Client: A lone tryptophan sits beside a tyrosine on one strand of this site. The target is an ArsR family transcriptional regulator from Halobacteria, and the binder is an antibody Fv.

Target: MSNQLPLRPSIEHTPQSRSALVLGDEESTAVLESLAPETARKILSTLADRPATASDVADRVDTSVQNAHYHLSKLRDADLVTDAGTWYSSKGKEMTVYALTSNRLELRIGTGESATSTPTDRLRAPNSPSCNTTGD

Starting design: VH: QVQLQESGPGLVKPSETLSLTCAVSGHSITSKYYWGWIRQPPGRGLEWIGSILPNIFRITNPSLKSRATISVDTSKNQFSLKLNSVTAADTAVYYCARREKESPYFEYWGQGTLVTVSS VL: DIQLTQSPSFLSASVGDRVTIICRASQGISKVLAWYQQKPGKAPKLLIYAADKLQSGVPSRFSGSGSGTEFTLTISSLQPEDFATYYCQQATIFSFTFGQGTKVEIK

In silico complex, binder last:
Amino acid sequence: MSNQLPLRPSIEHTPQSRSALVLGDEESTAVLESLAPETARKILSTLADRPATASDVADRVDTSVQNAHYHLSKLRDADLVTDAGTWYSSKGKEMTVYALTSNRLELRIGTGESATSTPTDRLRAPNSPSCNTTGD
Amino acid sequence: QVQLQESGPGLVKPSETLSLTCAVSGHSITSKYYWGWIRQPPGRGLEWIGSILPNIFRITNPSLKSRATISVDTSKNQFSLKLNSVTAADTAVYYCARREKESPYFEYWGQGTLVTVSS
Amino acid sequence: DIQLTQSPSFLSASVGDRVTIICRASQGISKVLAWYQQKPGKAPKLLIYAADKLQSGVPSRFSGSGSGTEFTLTISSLQPEDFATYYCQQATIFSFTFGQGTKVEIK
């Protein structure tokens, strides 16, 4: 329960679109690695409600502040979380605030439109070269 | 050097929507900064309306009871204020401003534009 | 919400005078307070940040002090160009509030 302050600013997410991730590329690997731990996923759920400090996140997820920082750093490297700067508590404590960069994540396993150039044709060429073409 | 310039109608009728645009030059509007609106009613002091961290979130003063909406148009390098259902109490000079996201103090301000709400 | 009250609301002083303006917060805000100067027809200009730190380019005759609930802006020797209205501002809990202002007139 937050402190009994009379009024709070209205905070509204203004999410940006994120392109679908194609399984197997470097970006999707970093995203998947950052999300593998349950703690990281709980942190994202916490931030989906509102921006929060590492301490708030640690408290709500029931983990140490150090572990929250670790996961926030990995999520930030994967561009799932951003540093929203320094906000100040009513006691003047400086707090780094984190926020989601997007509210939607899409992962494609197979061919999507951007994946239609996958190397499937390369794999099916018997000897490669369609080959048999040498060089042309 | 960043520069901010407000524009919009100087006269708005009661119950209508006040719309202002801040053109930014010298730098792109990015989420490295908060971009905000502050107003000054006649005979009164400064009132923070709200701020936006582009593509992340916006924060508005609760005293405005969700009448205020701040948005960004990155293709024009502009951000905007819409204030719904205005009354004479919304007559003020309106400033756009920028602050570092690590600093709670507004260092860069536009020149200000007077908006009068009158029949 | 944190209310800031300035005193006096209006003062008149001679060139060379020492001027003191007080800002009181309705609850403790540590040193998260700024002072702005606003001349007629112009946007506010940041003078003091973090209660007592002078912004770059601001004359050293300006100084700030205080912590918690009471803050002071001092002009050690008032100059003609210091005719202006001065505002304090706090910035805690995702909110920004300003004092009502102190108008300083030069005799």

Consultant: The structures and outcomes here all come from computation, so treat them as plausible estimates rather than measurements. Numbering runs sequentially along each chain, following no antibody scheme. I mark binder residues as heavy or light; all others are the target's.

Client: What comes of heavy p.Lys101Thr with light p.Ser30Tyr and p.Ile93Tyr?

Consultant: Heavy Lys101, in CDR-H3, lies along target Asp83 to Thr86, hydrogen bonding at both ends. Light Ser30 touches Gly92, and light Ile93 pairs backbones with Tyr88. Predicted affinity decreases. The new tyrosines reach Lys91, Gly92 and Trp87, but the Tyr88 bond goes, and the threonine keeps only the Thr86 bond. Contacts also fade elsewhere, so the added bulk may shift the fit.

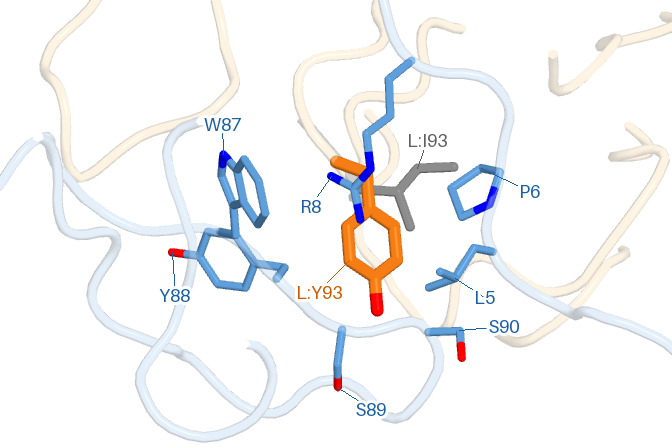
Light p.Ile93Tyr, old side chain gray and new orange, with target Trp87, Tyr88 and Ser90 in blue. Only one of the repeated predictions is pictured each time, with dashes for its possible hydrogen bonds; the discussion ignores those that don't recur across predictions.

Client: And heavy p.Ile56Val and p.Lys101Ala with light p.Gln55His?

Consultant: Heavy Ile56 bonds to target Thr14 through its backbone and rests on Thr82. Heavy Lys101 follows the Asp83 strand, and light Gln55 has no stable contact. Predicted affinity decreases sharply. The binder cannot be placed reliably, and the contacts do not explain why.

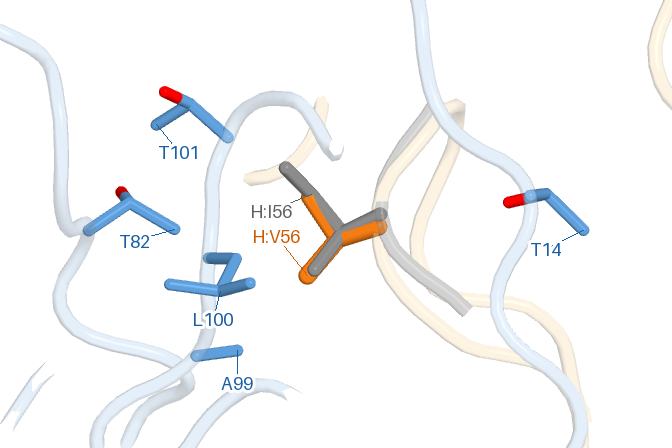
Heavy p.Ile56Val, overlaid on the earlier pose, near target Thr14 and Thr82.

Client: How about heavy p.Lys101Leu with light p.Val32Lys and p.Thr92Asn?

Consultant: Besides heavy Lys101 on its strand, this alters two residues against target Tyr88: light Val32, which also meets Gly92, and light Thr92, which also meets Ser89 and Ser90. There is a large decrease in predicted affinity, with no dependable pose. A charge in place of valine may suit the Tyr88 patch poorly.

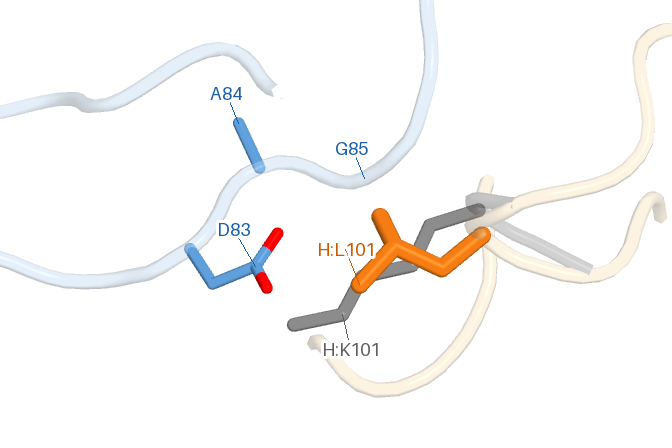
Heavy p.Lys101Leu, overlaid on the earlier pose, beside target Asp83, Ala84 and Gly85.

Client: What about heavy p.Leu53Ile, p.Asn55Asp and p.Arg58Lys, all in CDR-H2?

Consultant: Heavy Leu53 touches target Ala84, heavy Asn55 touches Gln16, and heavy Arg58 holds Glu12 by a backbone bond and a salt bridge. Predicted affinity decreases steeply, and the docking becomes uncertain. Lysine keeps the charge but lacks arginine's flat, multiply bonding tip, which might matter, though no swap is isolated.

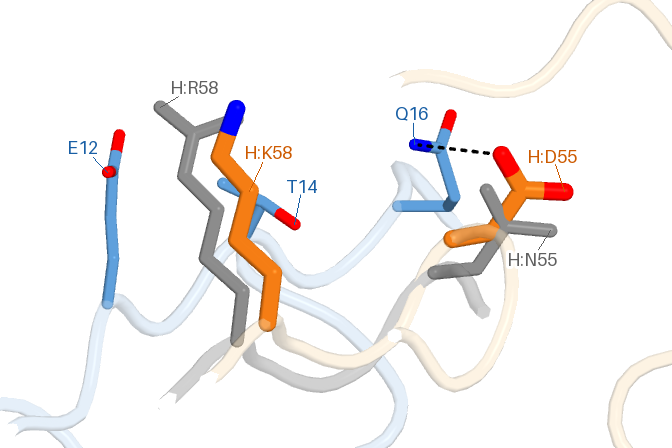
Heavy p.Arg58Lys and p.Asn55Asp with target Glu12, Thr14 and Gln16.

Client: Take heavy p.Tyr34Trp with light p.Ile29Thr and p.Ala91Ile.

Consultant: Heavy Tyr34 hydrogen bonds to target Trp87 and the Ala84 backbone. Light Ile29 grazes Ser90 and Gly92, and light Ala91 grazes Tyr88. Predicted affinity decreases greatly, so the start remains the running best. No clear pose emerges, possibly because tryptophan is larger and lacks tyrosine's hydroxyl.

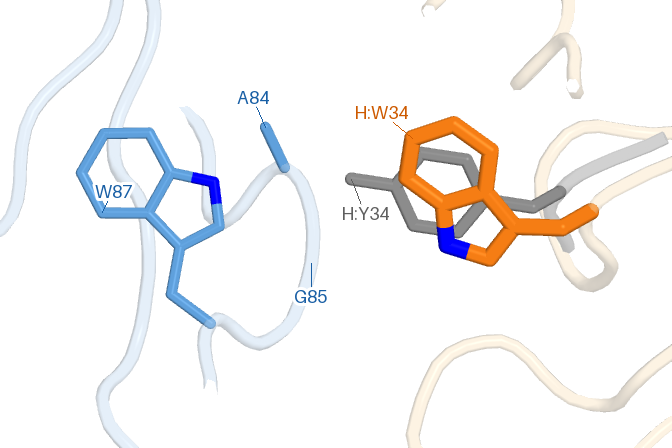
Heavy p.Tyr34Trp with target Ala84, Gly85 and Trp87.

Client: And heavy p.Ser31Arg, p.Ile56Val and p.Phe57Met?

Consultant: Heavy Ser31 has no regular partner, and heavy Ile56 sits at target Thr14 and Thr82. Heavy Phe57 nestles among Ile11, Pro51, Ala84, Trp87 and Ala99. Predicted affinity increases, making this variant the running best. The arginine forms a salt bridge with Asp79, valine preserves the old contacts, and methionine still meets Ile11, Pro51 and Trp87. Heavy Lys101 also gains a bridge to Asp83. Charge pairing plausibly helps, but the credit cannot be divided.

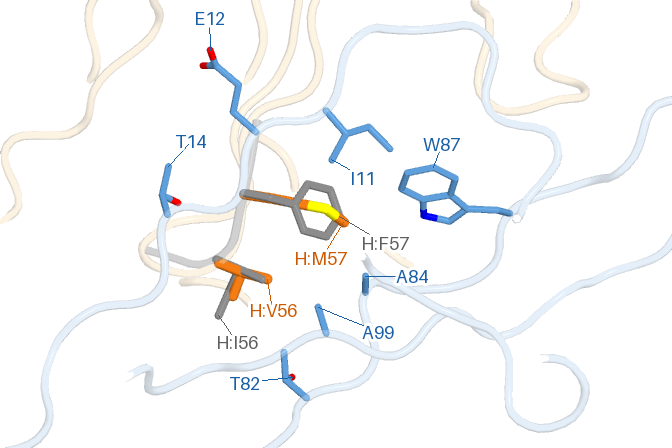
Heavy p.Phe57Met and p.Ile56Val with target Ile11, Thr14, Thr82 and Trp87.

Client: What follows from heavy p.Glu102Leu with light p.Ser30Phe and p.Ile93Gly?

Consultant: Heavy Glu102 lies near target Asp83, another acid. Light Ser30 skims Lys91 and Gly92, while light Ile93 bonds to Tyr88 and touches Ser90. Predicted affinity increases, and all three swaps carry forward. Leucine lies against Asp83 and Gly85, its backbone bonding to Thr86. Phenylalanine covers Tyr88 and the turn from Ser90 to Gly92, while glycine gives up the Tyr88 bond. Less repulsion and broader packing are the likely reasons.

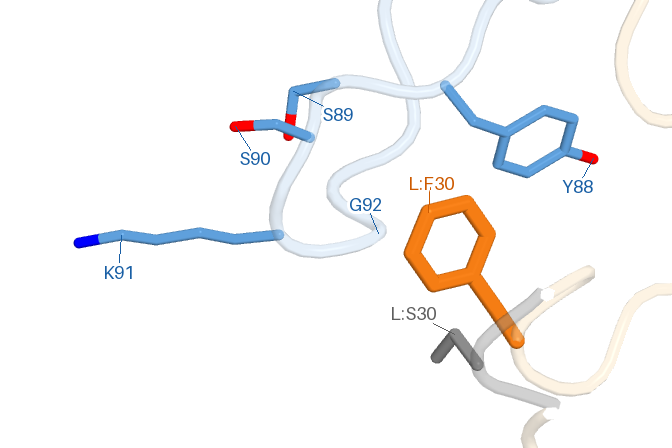
Light p.Ser30Phe with target Tyr88 through Gly92.

Client: Consider heavy p.Tyr34His with light p.Phe30Trp and p.Ser95Pro.

Consultant: Heavy Tyr34 now both bonds to and leans on target Ala84. Light Phe30 covers Tyr88 and the turn, and light Ser95 has no lasting contact. This variant's predicted affinity decreases. Histidine keeps the bond but loses the packing, tryptophan leaves Tyr88, and light Phe94 loses Gly85 and Val97. Together these suggest a looser fit.

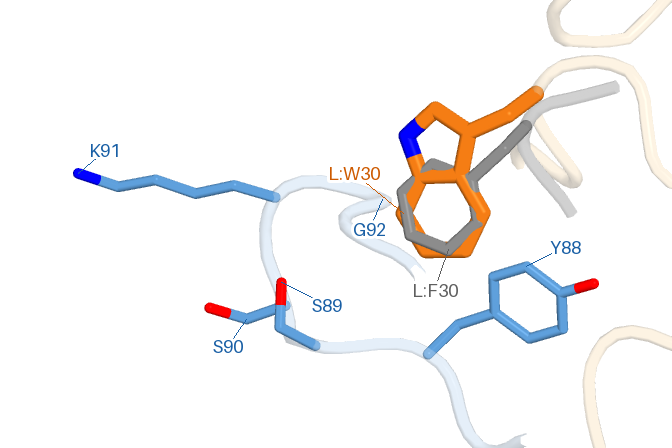
Light p.Phe30Trp with target Tyr88 through Gly92.

Client: What of heavy p.Leu102Ile with light p.Phe30Glu and p.Phe94Ser?

Consultant: Heavy Leu102 rests on target Asp83 and Gly85, light Phe30 on the turn, and light Phe94 on Ile11, Gly85, Trp87 and Val97. A large decrease in predicted affinity follows, without a trustworthy pose. Trading two rings for polar groups probably removes too much nonpolar contact.

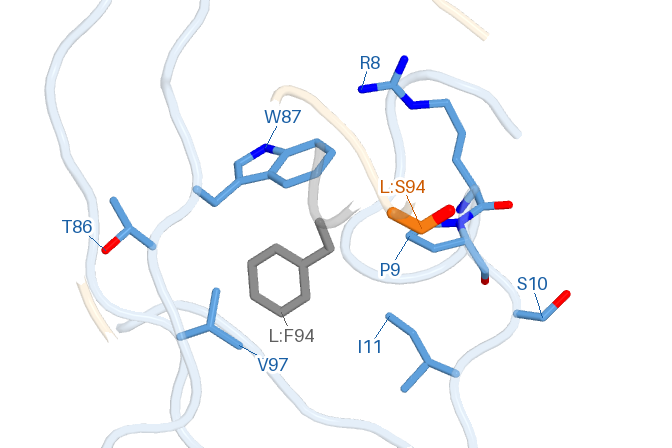
Light p.Phe94Ser, overlaid on the earlier pose, near target Ile11, Trp87 and Val97.

Client: And heavy p.Tyr34Glu and p.Val56Ile with light p.Ser95Thr?

Consultant: Heavy Tyr34 holds target Ala84, heavy Val56 meets Thr14 and Thr82, and light Ser95 has no steady partner. Predicted affinity decreases sharply. Isoleucine adds Thr101 and threonine finds Pro9, but glutamate makes no stable contact. Heavy Leu102 also loses its Thr86 bond, and light Phe30 slips off Tyr88 and Lys91. Perhaps the tyrosine steadies that whole stretch.

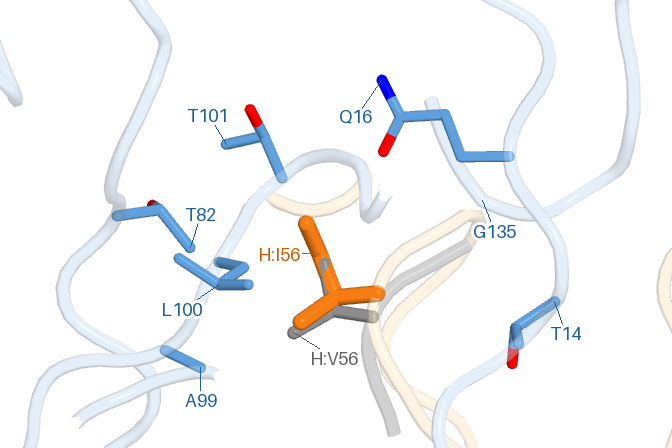
Heavy p.Val56Ile with target Thr14, Thr82 and Thr101.

Client: How do heavy p.Ile59Val and p.Lys101Ala fare with light p.Phe30Leu?

Consultant: Heavy Ile59 touches target Ile11, heavy Lys101 now bonds to Thr82 and the Asp83 backbone, and light Phe30 spans the turn. Predicted affinity is about unchanged, so the running best stands. Valine and alanine only brush the target, and leucine keeps just Tyr88 and Gly92. Heavy Arg31 gains Thr82, so gains and losses may cancel.

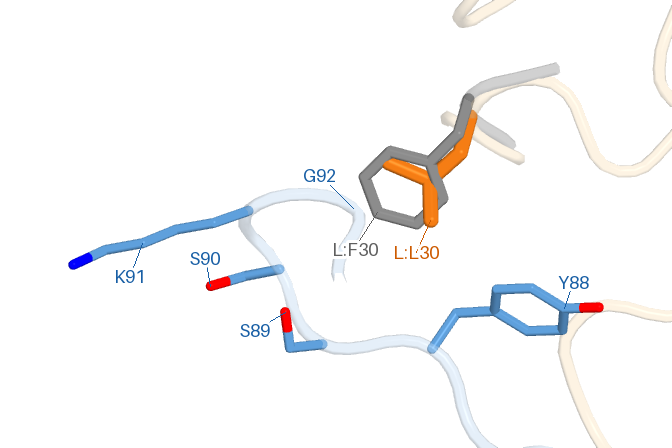
Light p.Phe30Leu with target Tyr88 through Gly92.

Client: What happens with heavy p.Met57Arg, p.Ile59Met and p.Thr60His?

Consultant: Heavy Met57 contacts target Ile11, Pro51 and Ala84, heavy Ile59 shares Ile11, and heavy Thr60 pairs backbones with Ser10. Predicted affinity decreases greatly, leaving the placement unresolved. Arginine's charge in that nonpolar patch is a reasonable suspect.

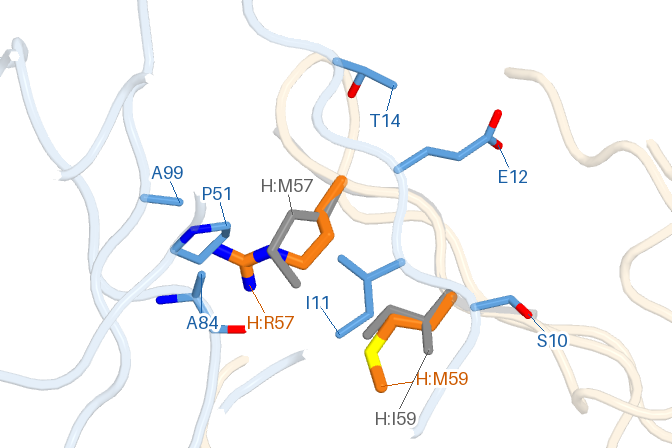
Heavy p.Met57Arg and p.Ile59Met, overlaid on the earlier pose, near target Ile11, Pro51 and Ala84.

Client: And heavy p.Pro104Asn alone?

Consultant: The proline just grazes target Tyr88. Predicted affinity stays roughly level, and the swap is not kept. Asparagine hydrogen bonds to Tyr88, which may merely replace a bond to water.

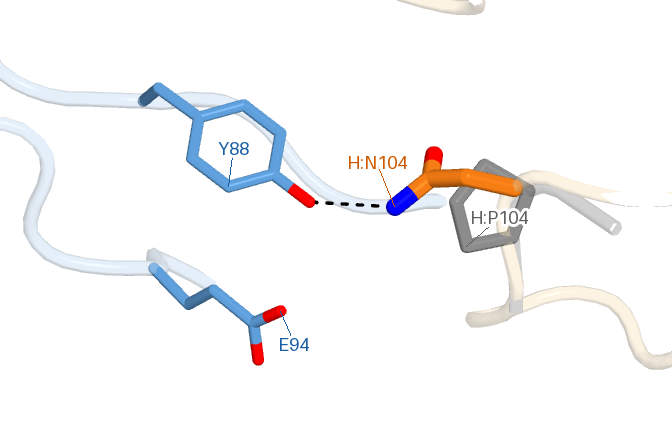
Heavy p.Pro104Asn with target Tyr88 and Glu94.

Client: What about heavy p.Val56Gln with light p.Gln27Trp and p.Phe94Gln?

Consultant: Heavy Val56 sits at target Thr14 and Thr82, light Gln27 has no consistent contact, and light Phe94 occupies the patch around Trp87 and Val97. Predicted affinity decreases steeply. No convincing pose remains, plausibly because polar amides replace two nonpolar packing groups.

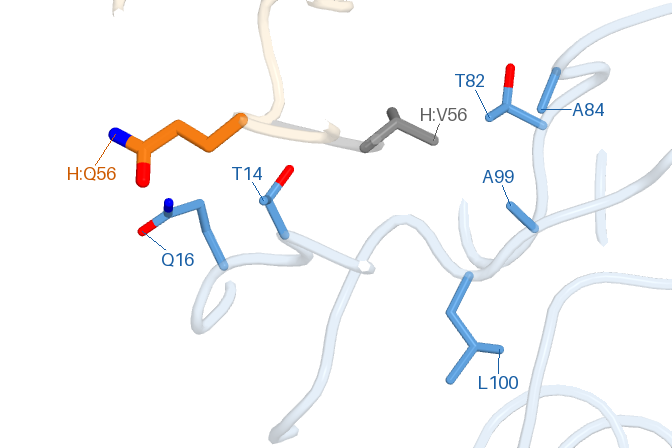
Heavy p.Val56Gln, overlaid on the earlier pose, near target Thr14, Thr82 and Ala99.

Client: How does heavy p.Leu53Met do?

Consultant: The leucine rests on target Ala84. Predicted affinity hardly moves, and leucine stays. Methionine makes the same contact, although heavy Lys101 loses its bond to Asp83. Either nonpolar chain seems adequate.

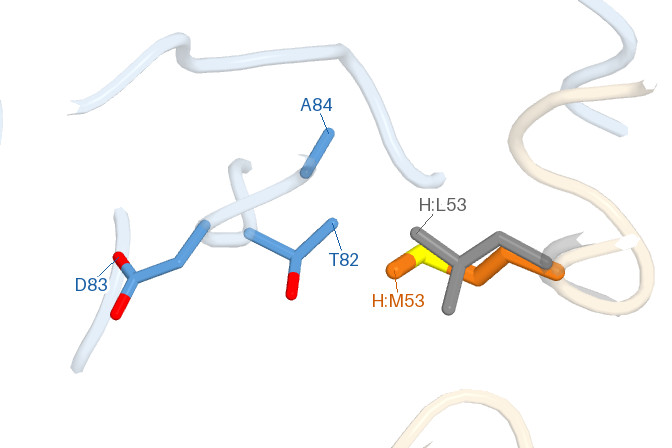
Heavy p.Leu53Met with target Thr82, Asp83 and Ala84.

Client: And heavy p.Lys101Ala by itself?

Consultant: The lysine lies against target Asp83, bonding to its backbone and to Thr82. Predicted affinity increases, giving a new running best. Alanine only skims Asp83 to Gly85, while heavy Arg31 settles onto Thr82. The small side chain may give that arginine room and remove a nearby positive charge. The earlier variants carrying this swap had other changes that could have masked its benefit.

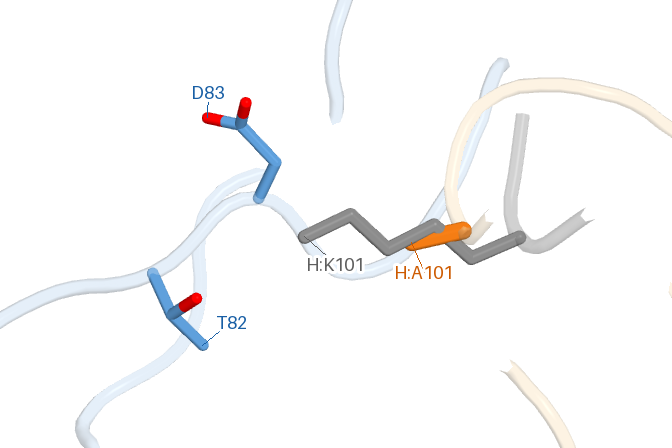
Heavy p.Lys101Ala with target Thr82 and Asp83.

Client: Which design is best overall?

Consultant: That one, with a large increase in predicted affinity over the start and a confidently modelled interface. It carries heavy p.Ser31Arg, p.Ile56Val, p.Phe57Met, p.Lys101Ala and p.Glu102Leu, plus light p.Ser30Phe and p.Ile93Gly.

Final design: VH: QVQLQESGPGLVKPSETLSLTCAVSGHSITRKYYWGWIRQPPGRGLEWIGSILPNVMRITNPSLKSRATISVDTSKNQFSLKLNSVTAADTAVYYCARREALSPYFEYWGQGTLVTVSS VL: DIQLTQSPSFLSASVGDRVTIICRASQGIFKVLAWYQQKPGKAPKLLIYAADKLQSGVPSRFSGSGSGTEFTLTISSLQPEDFATYYCQQATGFSFTFGQGTKVEIK

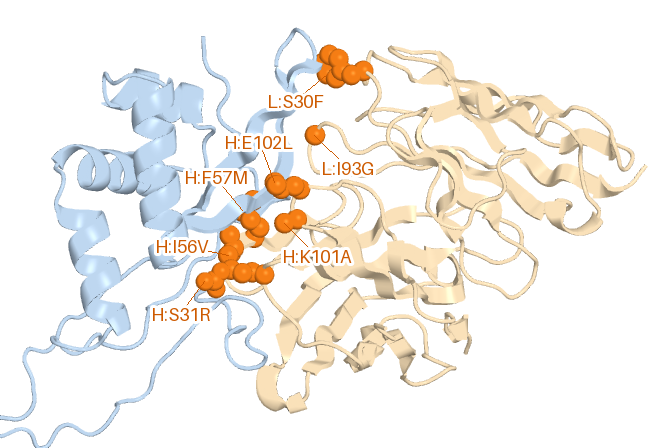
The whole final complex, target pale blue and binder pale orange, with side chains that differ from the start as orange spheres.

Client: So what does this target want from a binder?

Consultant: The predictions favor backbone pairing of heavy Val56, Arg58 and Thr60 with target Thr14, Glu12 and Ser10, and a nonpolar heavy 57 facing Ile11. They favor arginines at heavy 31 and 58 opposite Asp79 and Glu12. Along the Asp83 strand they prefer tyrosine at heavy 34, leucine or methionine at heavy 53, alanine at heavy 101 and leucine at heavy 102. Phenylalanines at light 30 and 94 cover the Tyr88 turn and the Val97 patch.

They disfavor acid beside Asp83, replacing heavy Tyr34, and polar or charged groups at the nonpolar contacts, and an extra hydrogen bond need not help. Only the gain from heavy Ala101 is isolated, so the preferences drawn from combined swaps are less certain.